Researcher: The target is a regulatory protein from Pseudomonadota, and the site is a surface of strands with a few adjoining loop residues. The binder is a nanobody, numbered sequentially rather than by an antibody scheme.

Target: MRKLRRDFLVATADIDWIQASGNYVNLHVRGHDYPLRSTMAAIEARLDPAGFVRIHRSYLVNLGQVQAIEPIDSGDARVHLRDATVLPCSRSHLAGFRAHAGQGAVTPKTDPLMA

Starting nanobody: QVQLVESGGGLVQAGDSLRLSCAASGRTSSTFFMGWFRQALGKEREFVAVINWSNGSTYYTDSVKGRFTISRDNAKNTVYLQMNSLKPEDTAVYYCARDEGDPPGQRKDQKYYKYWGQGTQVTVSS

Here is the predicted structure of the unmutated complex.
Amino acid sequence: MRKLRRDFLVATADIDWIQASGNYVNLHVRGHDYPLRSTMAAIEARLDPAGFVRIHRSYLVNLGQVQAIEPIDSGDARVHLRDATVLPCSRSHLAGFRAHAGQGAVTPKTDPLMA
Amino acid sequence: QVQLVESGGGLVQAGDSLRLSCAASGRTSSTFFMGWFRQALGKEREFVAVINWSNGSTYYTDSVKGRFTISRDNAKNTVYLQMNSLKPEDTAVYYCARDEGDPPGQRKDQKYYKYWGQGTQVTVSS
């Protein structure tokens, strides 16, 4: 695939989460995927750090879309988004994520894993 | 091992309401999300609504927002779909689905759901 310049406009406030995918990042915007040839580091630098947090080497999340943080036994966490998306948060990113989320008072429910 | 049984479908007129129920049997302690999907004749199965089993949060496809309500009864392992202001375009077989968690992803996508009911027909006449 040939590298194309970005040829669409996406308001950053409309981005729900971002996923690394090979030489691309996928911007998830209201249920649609917009691939962009970039790195996670490059896209992270273009985003408002008050609104977006790196939760995993492959994932950035819009804090406004975070509904809950669910710790799991490994020390990692699951991040639940308002659109029923579930993303991984690695334990190395969890402290930074909680610091940002603590400003919004986001806490896991007592039984987030109950069936 | 887990079985899902839908009920409450039927023939109604446009503007009417119906309530679907989906009872889960067997071992259900690992339920992560439950949801409703529907398939109209000649179309692919599509997402309708999901509920996060632990915290009760919900998400809907745009065409049903404000008309449909998904809810749960944890003690009965039952999920409900209250369908108000029904339209002929809501005519479909409605399927209940259950997800046990893993891998990460968008729970509006049917590929995450391991268990499916056999479906209940909803027909809305004009």

Modeller: The structures and binding effects all come from computation, not measurement. Each variant mutates the incumbent, the best binder so far, and is compared with it.

Researcher: What does G to P at position 105 do? This CDR3 glycine makes a backbone-to-backbone hydrogen bond with target V86.

Modeller: Predicted affinity decreases sharply, and no reliable pose emerges. Proline lacks an amide hydrogen and restricts the backbone, so it probably disrupts that pairing.

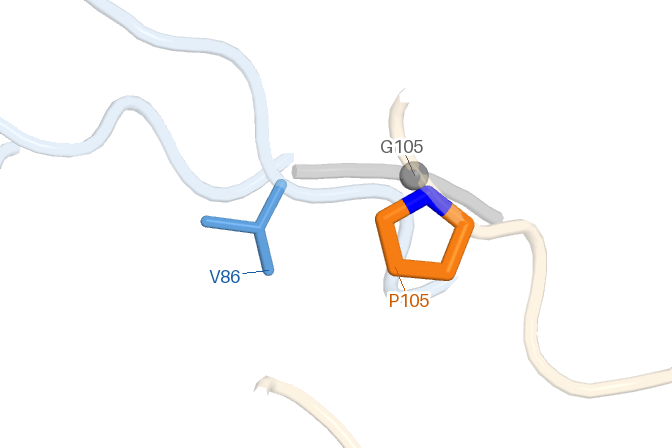
G to P at position 105 beside target V86, with the old side chain gray, the new one orange and target residues blue. The close-ups each come from a single predicted structure, whose polar contacts are dashed; some don't hold up in repeat predictions, and the text doesn't count them.

Researcher: And Q to N at position 106? The glutamine rests against target W17 and T85.

Modeller: Predicted binding is greatly improved, making this the incumbent. The pose shifts, and N106 hydrogen-bonds to target T85 and to both the side chain and backbone of D83. The shorter amide seems to fit this polar turn.

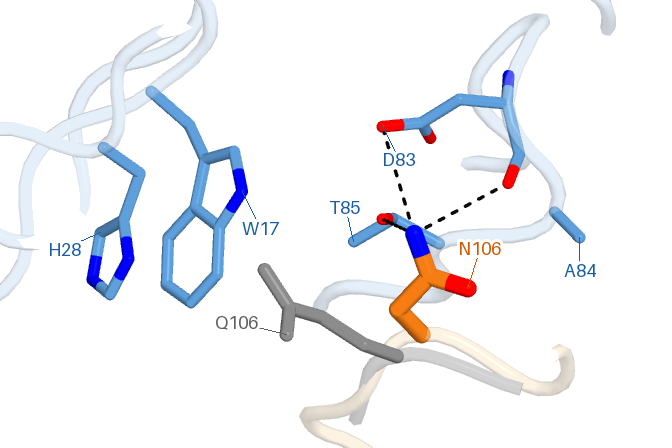
Q to N at position 106, with target W17, D83, A84 and T85.

Researcher: In CDR2, N52 hydrogen-bonds to target H80. What about N to T at position 52?

Modeller: Predicted affinity decreases. Threonine touches H80 without that bond, and binder N106 loses its bond to target T85. Those losses may explain the cost.

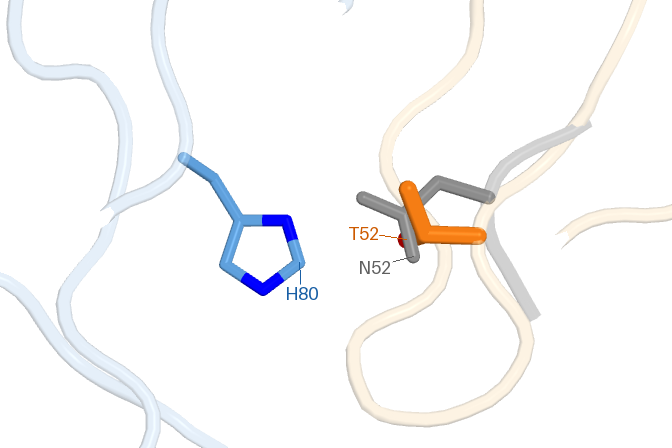
N to T at position 52, beside target H80.

Researcher: What follows from N to D at position 106, where the amide bonds to target D83 and T85?

Modeller: A large decrease in predicted affinity. Aspartate has a similar shape, but it cannot donate those hydrogen bonds, and its negative charge near D83 probably causes repulsion.

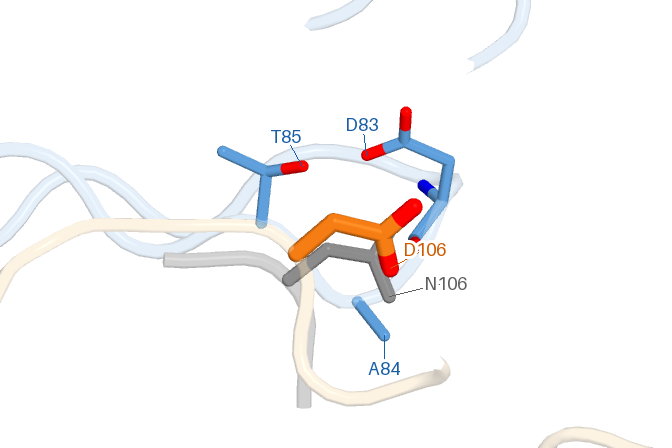
N to D at position 106, with target D83, A84 and T85.

Researcher: How does T to S at position 31 fare? This CDR1 threonine lies against target E70 and hydrogen-bonds to it.

Modeller: Predicted affinity increases, and serine is carried forward. It bonds to both target E70 and R78, perhaps because losing the methyl lets the hydroxyl settle between them.

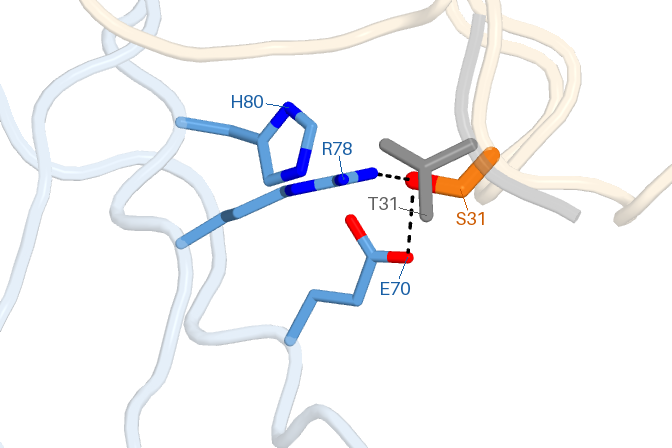
T to S at position 31, with target E70, R78 and H80.

Researcher: And S to K at position 31, replacing that hydroxyl's contacts with E70 and R78?

Modeller: Predicted binding is reduced, so serine stays. Lysine forms a salt bridge with target E70, and its backbone bonds to R78. The charge pair may not repay the cost of confining a long, flexible side chain.

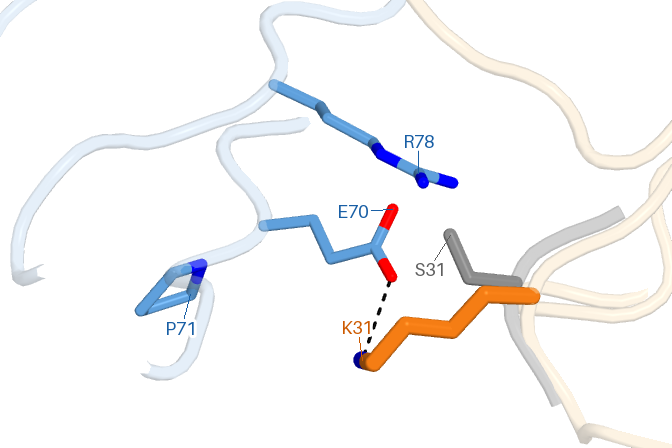
S to K at position 31, with target E70, P71 and R78.

Researcher: Take S to N at position 57 with D to V at position 102. The CDR2 serine bonds to target Q67, and the CDR3 aspartate forms a salt bridge with target R78.

Modeller: Together they greatly reduce predicted binding. N57 keeps the Q67 bond, but V102 only grazes R78, and binder N55 loses its own bond to Q67. The missing salt bridge is a plausible cause, though neither mutation is isolated.

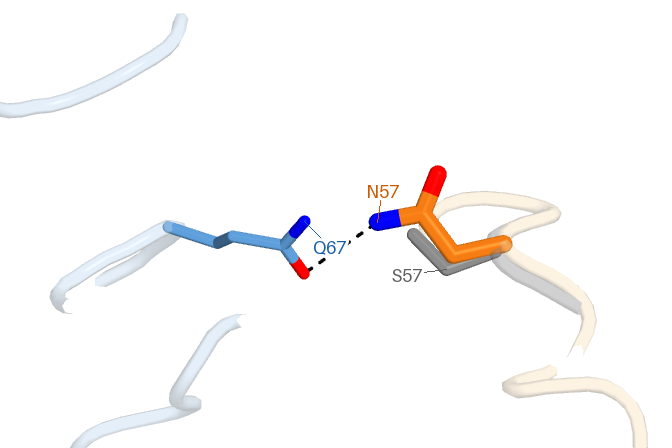
S to N at position 57 beside target Q67, with the old binder overlaid on the new pose.

Researcher: What about G to W at position 105 with K to R at position 108? The glycine pairs with the backbone of target V86, and the lysine, also in CDR3, touches target A84.

Modeller: Predicted binding is improved, and both mutations enter the incumbent. In a different pose, W105 keeps the backbone bond and lies across target V86, L87 and P88, while R108 still touches A84. Covering that hydrophobic stretch probably helps, but this variant cannot divide the credit.

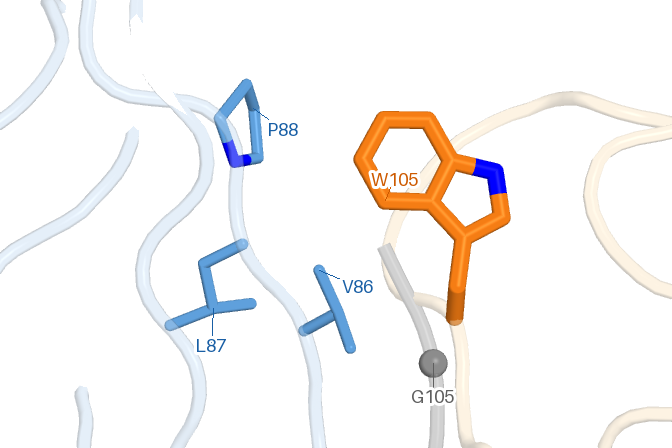
G to W at position 105, with target V86, L87 and P88.

Researcher: Consider N to F at position 55 with N to S at position 106. In CDR2, N55 now bonds to target E70, while N106 bonds to target T85 and the D83 backbone and touches A84.

Modeller: Predicted affinity decreases steeply, and the binder cannot be placed with confidence. Removing both hydrogen-bonding amides may be responsible, but there are no dependable contacts to confirm it.

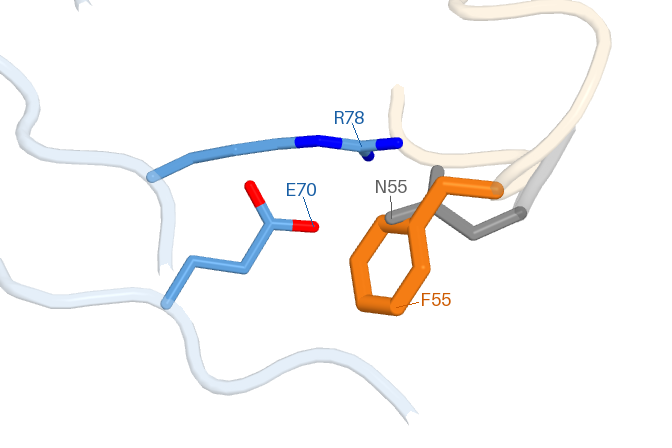
N to F at position 55 near target E70 and R78, with the variant overlaid on the earlier design's pose.

Researcher: And F to N at position 32 with S to Y at position 54? The CDR1 phenylalanine sits against target R78 and V86, while the CDR2 serine has no stable partner.

Modeller: Predicted binding is much reduced. N32 only brushes R78, Y54 finds no lasting contact, and binder N106 loses its bond to the target D83 backbone. Lost aromatic packing is the likelier cause, although the tyrosine could contribute.

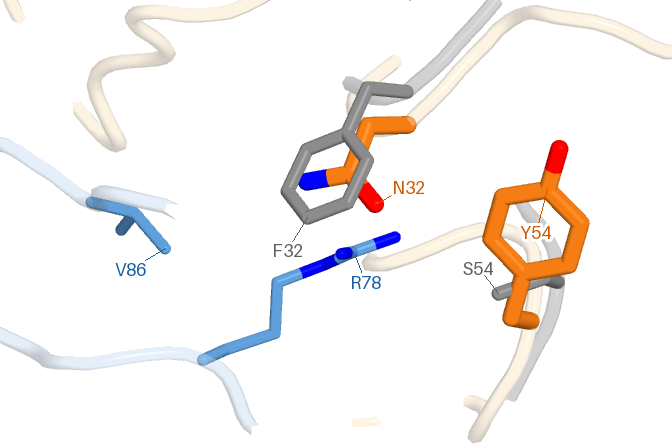
F to N at position 32 and S to Y at position 54, with target R78 and V86.

Researcher: What happens with W to G at position 105 plus N to R at position 106? The tryptophan covers target V86 through P88, and the asparagine engages D83 through T85.

Modeller: There is a large decrease in predicted affinity. The pose changes, G105 retains only the backbone bond, and R106 reaches the backbone of target G31. Arginine may be too long for the asparagine's niche, but the ring is lost at the same time.

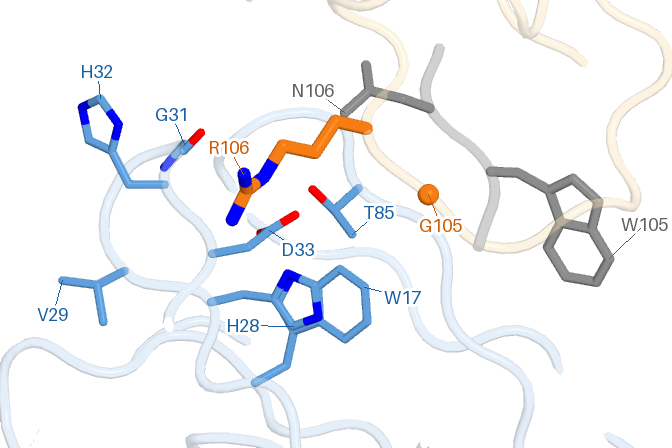
W to G at position 105 and N to R at position 106, with target W17, H28, G31 and T85.

Researcher: How about N to Y at position 52? In the incumbent, this asparagine no longer has a consistent target contact.

Modeller: Predicted binding is essentially unchanged, and the incumbent stands. Tyrosine bonds to target E70 and leans on E70 and H80, but binder N55 loses its bond to E70, and binder R107 its bond to target Q67. Gains and losses appear to cancel.

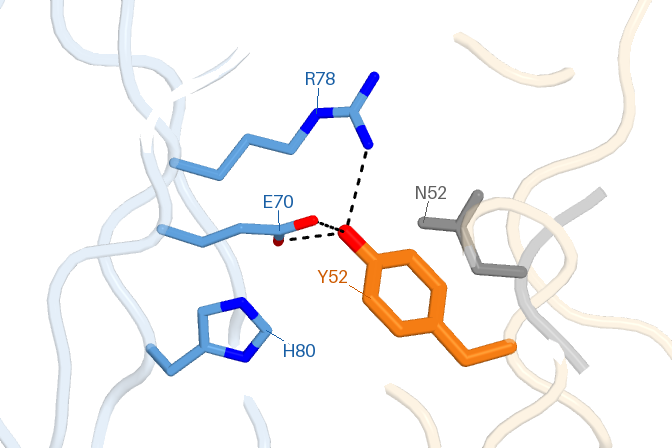
N to Y at position 52, with target E70, R78 and H80.

Researcher: And W to G at position 105 alone, where the ring meets target V86, L87 and P88?

Modeller: Predicted affinity decreases. The backbone bond survives, but the ring's packing is gone, the pose shifts, and binder F32 leaves target R78 and V86, although binder S31 regains its bonds. With R108 held constant, this supports a contribution from tryptophan itself. The milder drop also suggests that R106 adds a cost in the paired variant.

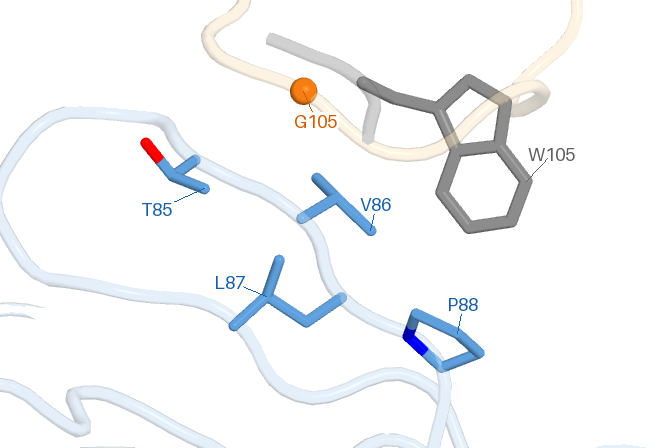
W to G at position 105, with target T85, V86, L87 and P88.

Researcher: In CDR3, P104 rests on target W17. What does P to L at position 104 give?

Modeller: Strongly reduced predicted binding, with no trustworthy pose. Proline's rigidity may hold the loop in shape for its neighbours' contacts.

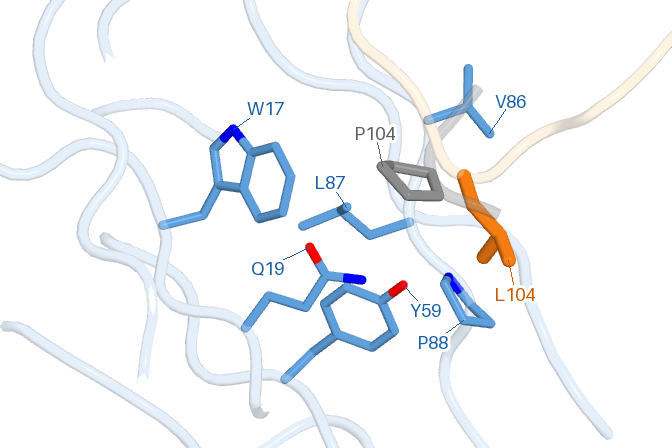
P to L at position 104, with target W17, Q19, Y59 and P88.

Researcher: What about N to Y at position 55 with Y to P at position 59, both in CDR2? N55 bonds to target E70, and binder Y59 lightly contacts target H80.

Modeller: Predicted affinity decreases greatly. Y55 touches E70 without the bond, and P59 has no steady partner. As the pose shifts, binder F32 loses its packing and N106 its bond to target T85. Either the lost amide or backbone distortion by proline could be responsible.

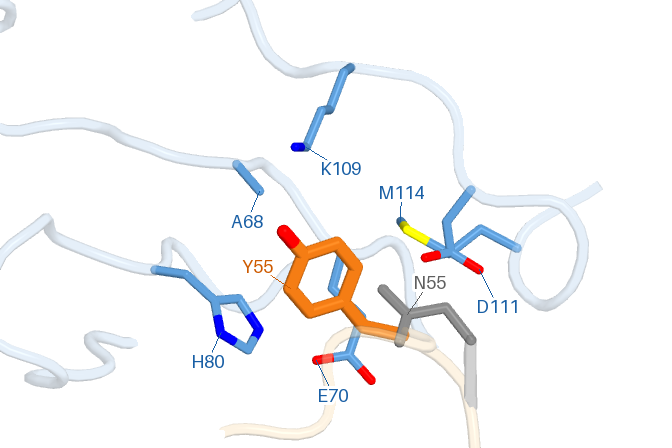
N to Y at position 55 near target A68, E70 and H80, with the old binder overlaid on the new pose.

Researcher: Which design is best overall?

Modeller: The one carrying T to S at position 31, G to W at position 105, Q to N at position 106 and K to R at position 108. Its predicted binding is greatly improved over the start, and its interface is modelled with confidence.

Final nanobody: QVQLVESGGGLVQAGDSLRLSCAASGRTSSSFFMGWFRQALGKEREFVAVINWSNGSTYYTDSVKGRFTISRDNAKNTVYLQMNSLKPEDTAVYYCARDEGDPPWNRRDQKYYKYWGQGTQVTVSS

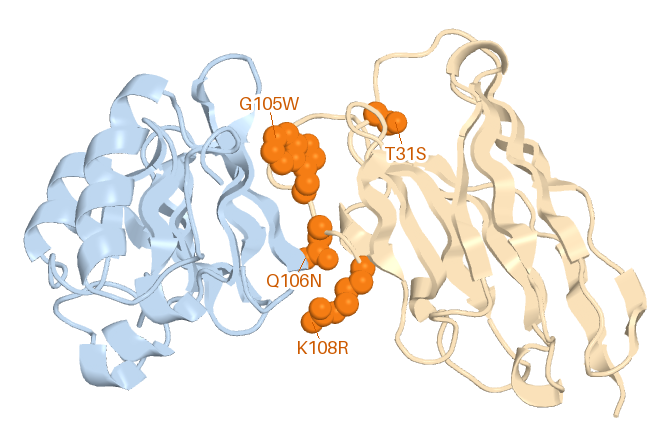
The final complex, with the target pale blue, the binder pale orange and side chains that differ from the start as orange spheres.

Researcher: So what does this target want from a binder?

Modeller: The predictions favor a CDR3 running along target D83 through P88, with backbone bonds from binder positions 105 and 107 to target V86 and A84. They favor proline at 104 against target W17, a large aromatic at 105 over the hydrophobic stretch, and a short, neutral amide at 106. Arginine at 108 has no separately established benefit.

Elsewhere on the binder, a small hydroxyl at 31 helps in the earlier pose, though it has no steady contact in the final one. Paired mutations suggest, less firmly, keeping an aromatic at 32, an amide at 55 and an acid at 102. The predictions argue against proline at 105, leucine at 104, lysine at 31, threonine at 52 and negative charge beside target D83.